# Mutations in an antibody Fv modelled against a putative endonuclease

The target was a putative endonuclease from Alphaproteobacteria, possibly a single domain of the protein. The site consisted of a stretch of strand and the neighboring helices and loops, where hydrophobic side chains lay among charged ones. The binder was an antibody Fv with a heavy chain (HC) and a light chain (LC), each numbered sequentially. All structures and binding outcomes reported here were computed, and none was measured.

Target sequence: MSGVVYMMSDKPRGVIYTGVTSDLESRIFDHRNALQKGYTERYRAKNLVWFETHPNIVLAIQREKSLKRYMREWKIRLIEELNPTWMDLYERINEIANAYRPHENTRKWGDYN

Starting design: VH: EVQLVESGGGLIQPGGSLRLSCAASGFQISLFYMSWVRQAPGKGLEWVSVITDGGNTNYADSVKGRFTISRDNSKNTLYLQMSSLRAEDTAVYYCARSYGGILLYWGQGTMVTVSS VL: DIQMTQSPFTLSASVGDRVTITCRASQSIGISLNWYQQKPGKAPKLLIYAVSLLRSGVPSRFSGSESGTDFTLTISSLQPEDFATYYCQQHHSFPLTFGQGTKVEIK

The two are predicted to dock like this:
């Protein structure tokens, strides 16, 4: 089972939230729509700014634990090496999912709530 | 600045052993996945092995049991110990710093030739 | 193991041409698909990760897309510096695997 380590943010060099999931698209939907109760900074961080896909969820969990111990400046470096403008990557992920099933209406975010 | 410099390549007879090194600078090797990728002359790319930031390892079937990936964090150096070498192991060997399975930074490679 | 079947193996094109390179995965790999460019005597360079995300500094004439298990690299208007060999690579599962490569040559 594959896994994804990801980082969310509110703006370039803003707050950074690190997480891990087996279903990136679903988890980012939850973040963007504040469907999970919890820490207020998490709800502010609606942009997906970085992710790593891993062939093994156990490796992804280990990686996420390591990244949570990184100094903030090292996390910023990881983000900026691949995404220097801190672009929200969620729309690109959603476009790929829609291309798989262009005639299905189940992926529209408002429709699930 | 991220730099990766491979060394230790050369000519070796079949059945021989050789250790490749990859000296890293501009980052701490222990914080990343590190991979070896090889390319036979005139051929495509073949992933060889990975060591994770946690020290877990994985290998291509073609080298499993013969090659060992390791690192020395105090020297910031990645290694590939190769044994029971075969002619089909002849290739340029690259080390790469990985974001999971994304090979972002590559060295320039070191040539290994396995020939009688 | 996941096989990555790349086509064509060789492609002749002129500056300004639209170039399309295809890579088929033997099973579903989600978004775990990268594209690399390699010039003679040089190490490969990452162009695209996660199917369609351009590495910083990669010109916008490069794009990536997918349909099912078919992945496509497109160069909208080929430039002289784009003559190179291109590889797709999956990292959905071990072993990590590359396509056989597509050499883009000047016509």
């Amino acid at each position: 089972m594959s896994g994804v380590v990801y980082m969310m943010s509110d703006k370039p060099r803003g707050v950074i939230y690190t997480g891990v999931t087996s279903d990136l698209e679903s988890r980012i939907f939850d973040h963007r729509n504040a469907l999970q109760k919890g820490y207020t900074e998490r709800y502010r961080a609606k942009n997906l700014v970085w992710f790593e896909t891993h062939p093994n969820i156990v490796l992804a969990i280990q990686r996420e634990k390591s990244l949570k111990r990184y100094m903030r400046e090292w996390k910023i470096r990881l983000i900026e090496e691949l995404n220097p403008t801190w672009m929200d990557l969620y729309e690109r992920i959603n476009e790929i999912a829609n291309a798989y099933r262009p005639h299905e209406n189940t992926r529209k975010w408002g429709d699930y709530n | 600045e991220v730099q990766l410099v491979e060394s230790g390549g050369g000519l070796i007879q079949p059945g021989g052993s050789l250790r490749l090194s990859c000296a890293a600078s501009g980052f701490q090797i222990s914080l990343f996945y590190m991979s070896w990728v090889r390319q036979a002359p005139g051929k495509g790319l073949e992933w060889v092995s990975v060591i994770t930031d946690g020290g877990n390892t994985n290998y291509a079937d073609s080298v499993k049991g013969r090659f060992t990936i390791s690192r020395d964090n105090s020297k910031n150096t990645l290694y590939l110990q190769m044994s029971s070498l075969r002619a089909e192991d002849t290739a340029v060997y690259y080390c790469a710093r990985s974001y999971g399975g994304i090979l972002l930074y590559w060295g320039q490679g070191t040539m290994v030739t396995v020939s009688s | 193991d996941i096989q990555m079947t790349q086509s064509p193996f060789t492609l002749s094109a002129s500056v300004g041409d639209r170039v399309t390179i295809t890579c088929r995965a033997s099973q579903s790999i989600g978004i775990s698909l990268n594209w690399y460019q390699q010039k003679p005597g040089k190490a490969p360079k990452l162009l695209i990760y996660a199917v369609s995300l351009l590495r910083s500094g990669v010109p916008s004439r490069f794009s990536g897309s997918e349909s099912g298990t078919d992945f496509t690299l497109t160069i909208s208007s080929l430039q002289p510096e784009d003559f190179a060999t291109y590889y797709c690579q999956q990292h959905h599962s071990f072993p990590l695997t590359f396509g056989q490569g597509t050499k883009v040559e000047i016509k």

In the starting model, the HC loops met target H54, L59, R63 and the helical surface from W74 to L82. The LC lay against target F51, T53, P55, R92 and I96. Each candidate was made from the best design so far, called the template, and compared with it.

## 1. HC F27->E

Predicted affinity was essentially unchanged by HC F27->E in CDR-H1. The phenylalanine had only grazed target R77, whereas glutamate formed a salt bridge with it and packed against both R77 and W74. However, the backbone hydrogen bond from HC G26 to target R77 disappeared, as did the packing of HC Y99 on target W50. These losses may have offset the new charge pair, and the template was kept.

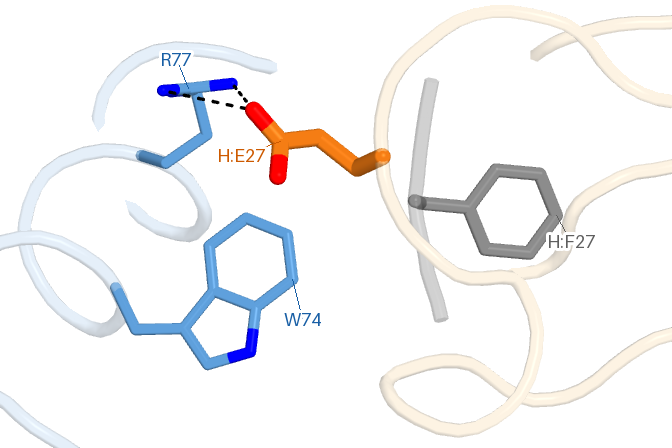
HC F27->E is shown near target W74 and R77, with the old side chain in gray, the new one in orange and target residues in blue. These views use one predicted model apiece and draw its polar contacts as dashes; the text goes by what most predictions agree on, which may be fewer bonds.

## 2. HC Y33->N

The CDR-H1 mutation HC Y33->N was predicted to diminish binding. Tyrosine had hydrogen-bonded to target H54 and packed against it, while asparagine hardly reached it. A hydrogen bond appeared between LC S52 and target R92. A short, polar side chain may have filled the tyrosine's space poorly, although the contacts alone did not establish the cause. The mutation was dropped.

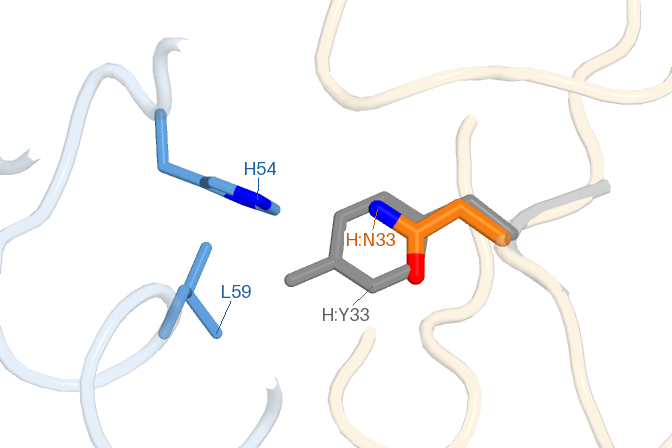
HC Y33->N is shown with target H54 and L59.

## 3. HC D53->Y

With HC D53->Y in CDR-H2, the candidate scored below the template and was set aside. Aspartate had formed a salt bridge with target R63. Tyrosine instead packed on target H54, Q62 and R63 and hydrogen-bonded to the backbone of L59 and R63. The broader contact apparently did not make up for removing the negative charge beside the arginine.

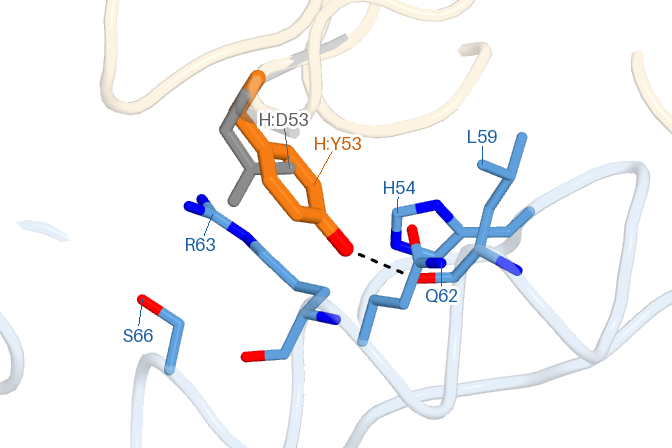
HC D53->Y is shown among target H54, L59, Q62, R63 and S66.

## 4. LC S93->F

LC S93->F, in CDR-L3, gave a far poorer predicted binder and was discarded. Serine had made only marginal contact with target P55, and the mutant could not be placed reliably on the target. A bulky ring may have crowded the interface or disturbed the loop, but there were no dependable contacts to test either idea.

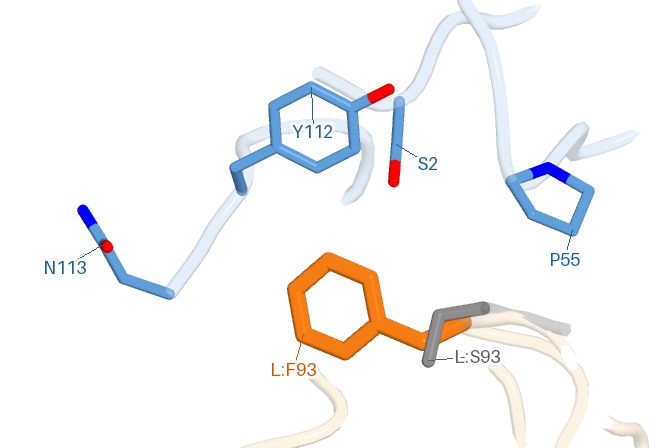
LC S93->F is shown with target S2, P55, Y112 and N113.

## 5. LC H91->T

Predicted affinity was much lower after LC H91->T, also in CDR-L3. Histidine had packed on target T53 and hydrogen-bonded to both its side chain and its backbone. With threonine, the complex had no well-defined binding mode. Its short, branched side chain may have been unable to present a polar group to this part of the strand. The template stood.

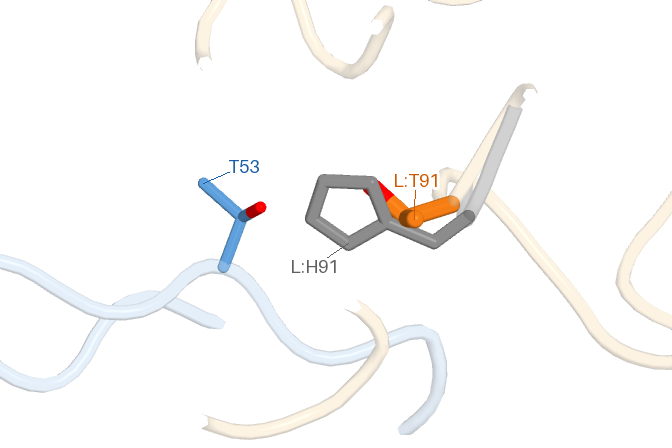
LC H91->T is shown beside target T53, with the variant superimposed on the earlier design's pose.

## 6. HC D53->W

HC D53->W was predicted to destabilize the complex and was not retained. Tryptophan packed on target H54 and R63 but could not replace the salt bridge to R63. The Fv also shifted, and LC I31 lost its packing on target I96. As with tyrosine, the result suggested that aromatic bulk was a poor substitute for a complementary charge here.

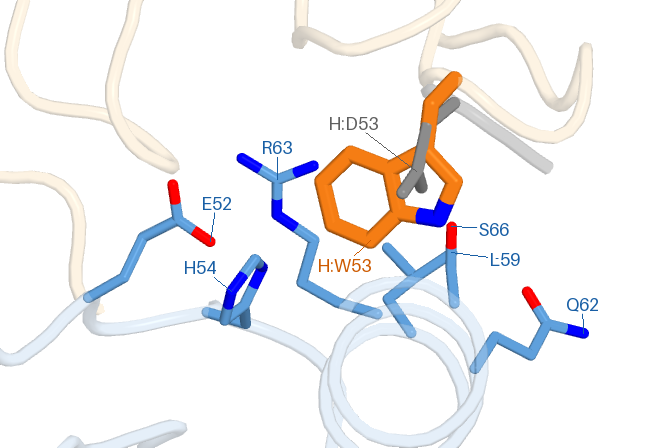
HC D53->W is shown with target E52, H54, L59, Q62, R63 and S66.

## 7. HC Q28->D and HC N56->T

Together, HC Q28->D in CDR-H1 and HC N56->T in CDR-H2 were predicted to boost binding. Glutamine at HC 28 had brushed target W74, and aspartate made no persistent target contact. At HC 56, threonine packed on target L59 just as asparagine had. Its methyl group might suit a leucine neighbor, but the contacts offered no clear explanation, and neither mutation was tested alone. Both were carried into the new template.

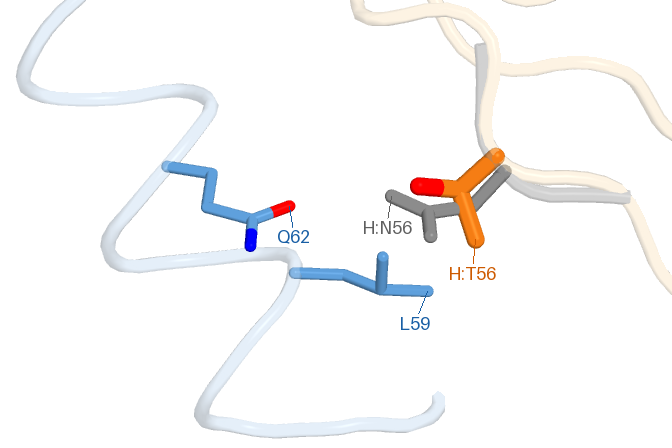
HC N56->T is shown next to target L59 and Q62.

## 8. LC S52->L

The candidate carrying LC S52->L in CDR-L2 scored above the template. Serine had sat at the fringe of target R92 and I96. Leucine packed against both, and a backbone hydrogen bond to R92 formed, although LC L53 lost its packing on target L89. The larger nonpolar side chain probably helped by covering the isoleucine and the aliphatic stem of the arginine. This candidate became the template.

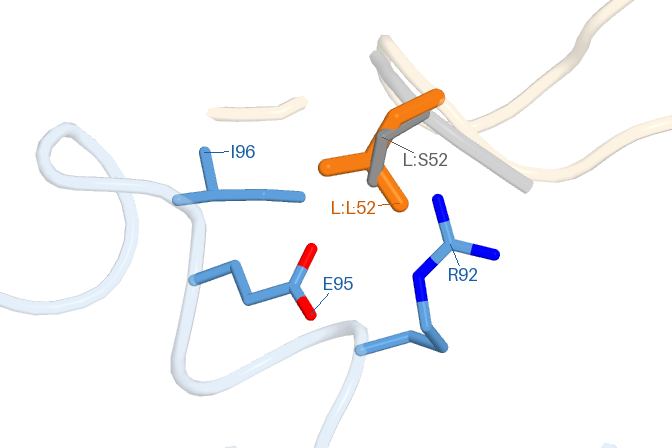
LC S52->L is shown with target R92, E95 and I96.

## 9. HC I102->M

HC I102->M, in CDR-H3, raised predicted affinity. Isoleucine had lacked a consistent target contact, whereas the longer, more flexible methionine packed on target L82. Nearby, HC L104 gained packing on target E81, and HC Y105 gained a hydrogen bond to it. HC Y99 stopped packing on target L78 and E81, and HC G26 lost its backbone hydrogen bond to target R77. The benefit plausibly came from a better fit of the loop around E81 and L82. The mutation joined the template.

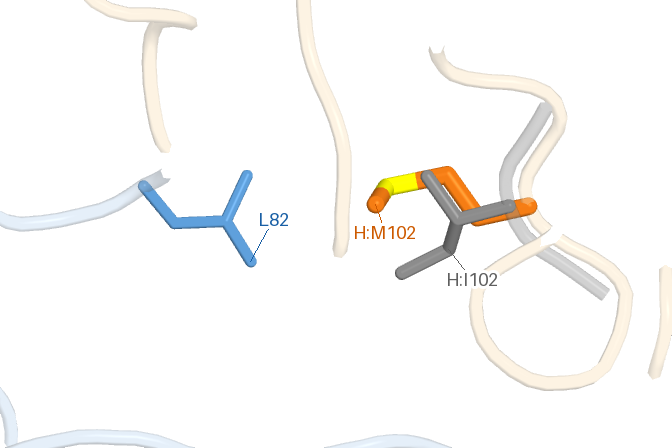
HC I102->M is shown beside target L82.

## 10. LC H92->F

The CDR-L3 mutation LC H92->F left predicted binding about where it was. Histidine had lightly touched target S2 and P55, and phenylalanine packed on S2. HC D53 also gained packing on target R63, and LC Y49 on target L82. A small polar residue near the target's terminus probably offered the ring little hydrophobic surface to bury. The template was unchanged.

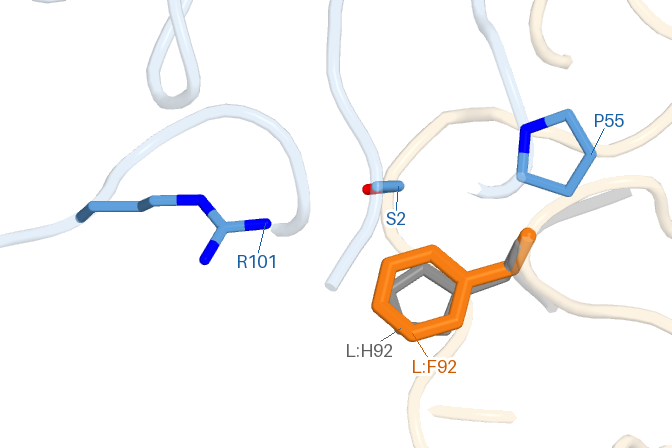
LC H92->F is shown with target S2, P55 and R101.

## 11. HC D53->P

HC D53->P was predicted to diminish binding sharply and was rejected. Proline gave up the salt bridge to target R63 and made no lasting contact in its place. HC L104 and Y105 lost their contacts with target E81, and LC L52 lost its backbone hydrogen bond to target R92. HC G26 regained its bond to target R77, and HC Y33 packed on target L59. Like the aromatic replacements, proline removed the charge, and its rigid backbone may also have distorted CDR-H2.

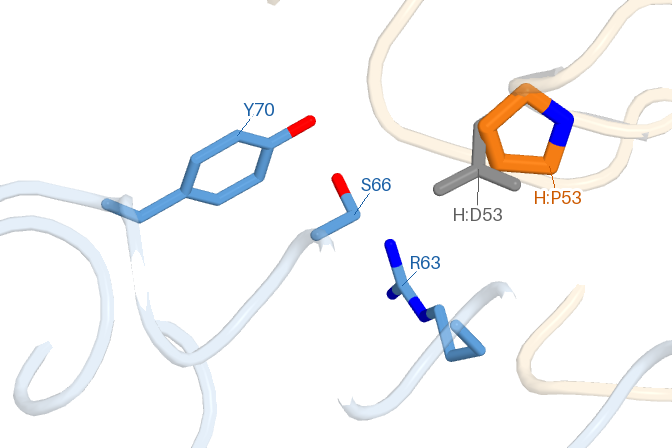
HC D53->P is shown with target R63, S66 and Y70.

## 12. LC F94->M

A poorer predicted binder resulted from LC F94->M in CDR-L3. Phenylalanine had spanned target P55 and L59, while methionine packed only on P55. HC L104 also lost its packing on target E81, although HC G26 recovered its bond to target R77 and LC Y49 packed on target L82. The broad ring seemed better shaped than a flexible chain to cover the proline and leucine together, and it was kept.

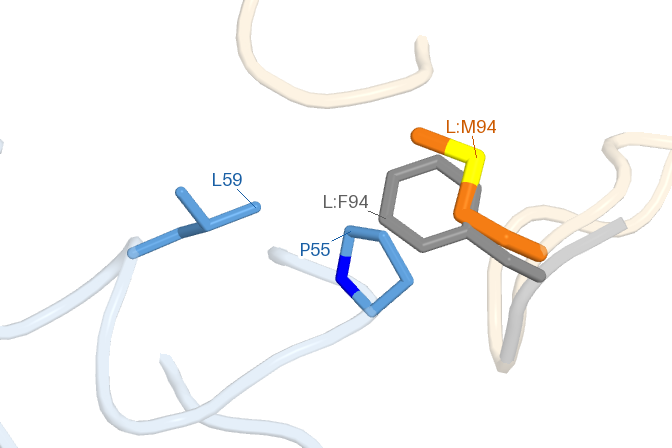
LC F94->M is shown against target P55 and L59.

## 13. LC H91->D

With LC H91->D, the candidate scored level with the template and was not adopted. Histidine had packed on target T53 and hydrogen-bonded to its backbone, whereas aspartate bonded to its side chain. A backbone-to-backbone hydrogen bond also joined HC G101 to target T53, HC Y33 bonded to the backbone of target L59, and HC Y99 packed on target L78. Set against the threonine result on an earlier template, this suggested that maintaining a polar link to T53 mattered more than the histidine ring itself.

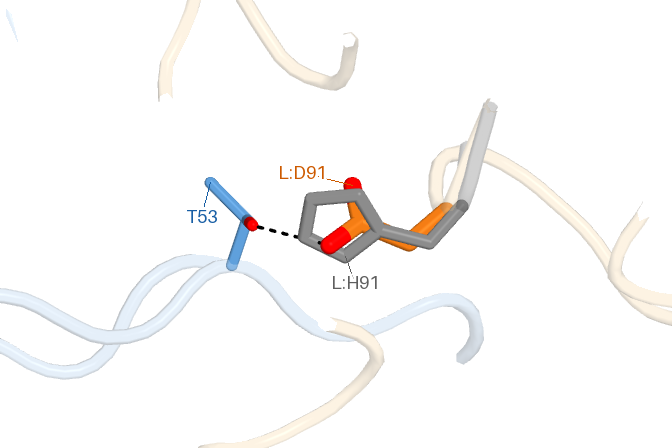
LC H91->D is shown beside target T53.

## 14. LC I31->F

LC I31->F, in CDR-L1, was predicted neither to stabilize nor to destabilize the complex appreciably. Phenylalanine preserved the isoleucine's packing on target F51 and I96 and extended it to L24 and A99. HC Y99 gained packing on target L78 and LC Y49 on target L82, while HC L104 lost it on target E81. Isoleucine may already have covered the most useful part of this hydrophobic patch, and it stayed in the template.

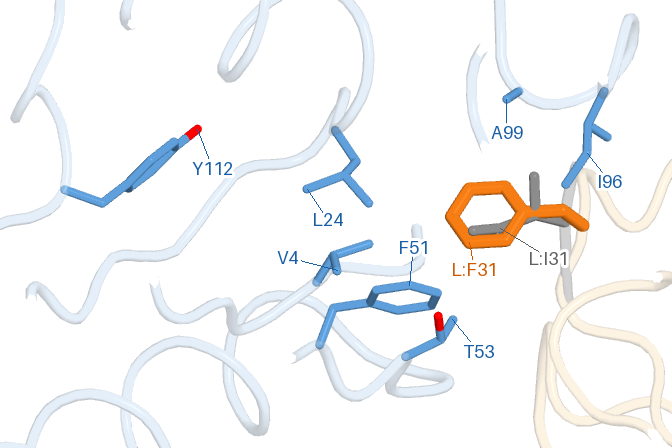
LC I31->F is shown with target residues including L24, F51, I96 and A99.

## 15. HC F32->Y and HC Y99->R

Combining HC F32->Y in CDR-H1 with HC Y99->R in CDR-H3 made little difference to predicted affinity. Either ring at HC 32 packed on target L78. Arginine at HC 99 kept the packing on target W50, E52 and L82, and replaced a hydrogen bond to E81 with salt bridges to E52 and E81. Packing on target L82 was lost by HC M102 and gained by LC Y49. The cost of stripping water from the charges may have cancelled their attraction, but the two mutations' effects could not be separated. Neither was carried forward.

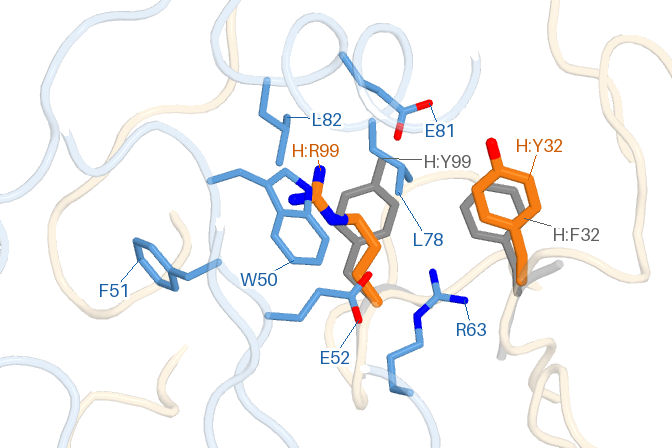
HC Y99->R and HC F32->Y are shown with target residues including W50, E52, L78, E81 and L82.

## 16. LC G30->I

The CDR-L1 mutation LC G30->I gave an equivalent predicted binder. Glycine had made no stable target contact, and the isoleucine residue formed a backbone hydrogen bond to target N98. LC H92 also bonded to target S2, and LC Y49 packed on target L82. The added side chain found no packing partner, which may explain the lack of benefit. The template was retained.

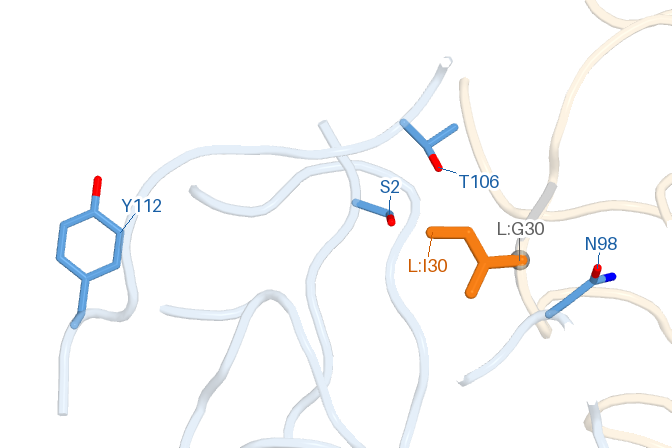
LC G30->I is shown with target S2, N98, T106 and Y112.

## 17. LC I29->N

Predicted affinity held steady with LC I29->N in CDR-L1. Isoleucine had not engaged the target consistently, and asparagine only skimmed target Y100. LC Y49 again packed on target L82. The position appeared too peripheral for the change in polarity to matter much to the interface, and the mutation was not kept.

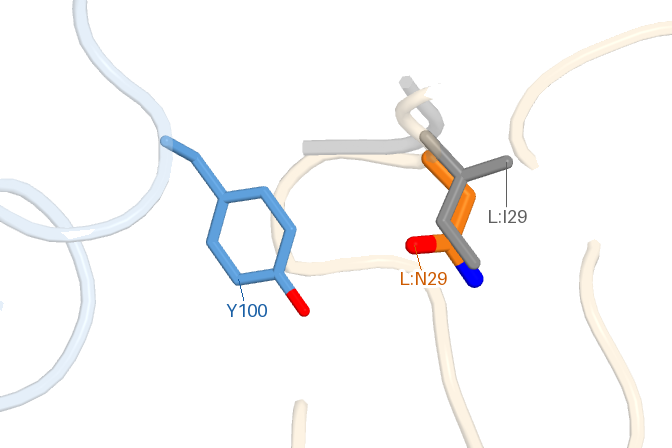
LC I29->N is shown near target Y100.

## 18. HC Y33->M

The HC Y33->M candidate scored about the same as the template and did not replace it. Methionine lost the hydrogen bond and packing with target H54 and barely reached that residue, much like asparagine. The H54 contacts were therefore apparently dispensable in this template. Methionine's greater size and nonpolar character may have filled the space better than asparagine, although the two were tested on different templates.

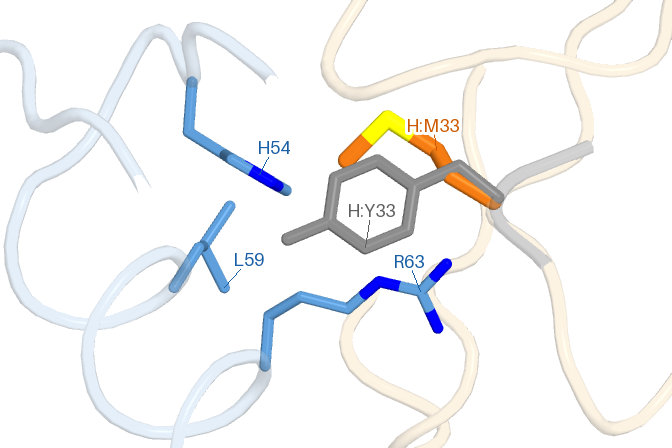
HC Y33->M is shown with target H54, L59 and R63.

## The final design and what the target favored

The best design was candidate 9, which carried HC Q28->D, HC N56->T, HC I102->M and LC S52->L. It was a far better predicted binder than the starting Fv, and its interface was modelled with confidence.

Final design: VH: EVQLVESGGGLIQPGGSLRLSCAASGFDISLFYMSWVRQAPGKGLEWVSVITDGGTTNYADSVKGRFTISRDNSKNTLYLQMSSLRAEDTAVYYCARSYGGMLLYWGQGTMVTVSS VL: DIQMTQSPFTLSASVGDRVTITCRASQSIGISLNWYQQKPGKAPKLLIYAVLLLRSGVPSRFSGSESGTDFTLTISSLQPEDFATYYCQQHHSFPLTFGQGTKVEIK

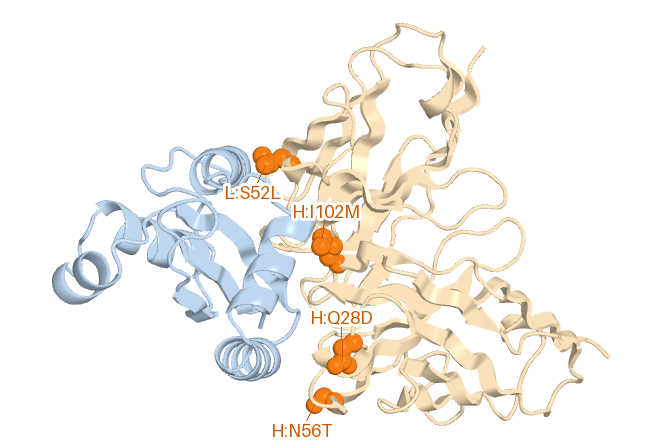
The final complex is shown with the target in pale blue, the binder in pale orange and the side chains that differ from the start as orange spheres.

The predictions favored an acidic side chain at HC 53 facing target R63, an aromatic ring at LC 94 across target P55 and L59, and a residue at LC 91 able to hydrogen-bond to target T53, either histidine or aspartate. They also favored nonpolar side chains that reached the hydrophobic helical surfaces: leucine at LC 52 against target R92 and I96, and methionine at HC 102 against target L82. HC D28 and T56 were favored as a pair.

Around these positions, HC R97, Y99 and Y105 supplied polar partners for target E81, and HC L31 and F32 covered target Y70, W74 and L78. LC 31 accepted isoleucine or phenylalanine against target F51 and I96, and HC 33 accepted tyrosine or methionine.

The predictions argued against aromatic residues or proline at HC 53, threonine at LC 91, phenylalanine at LC 93, methionine at LC 94 and asparagine at HC 33. Additional contacts at the rim and new salt bridges did not necessarily raise predicted affinity.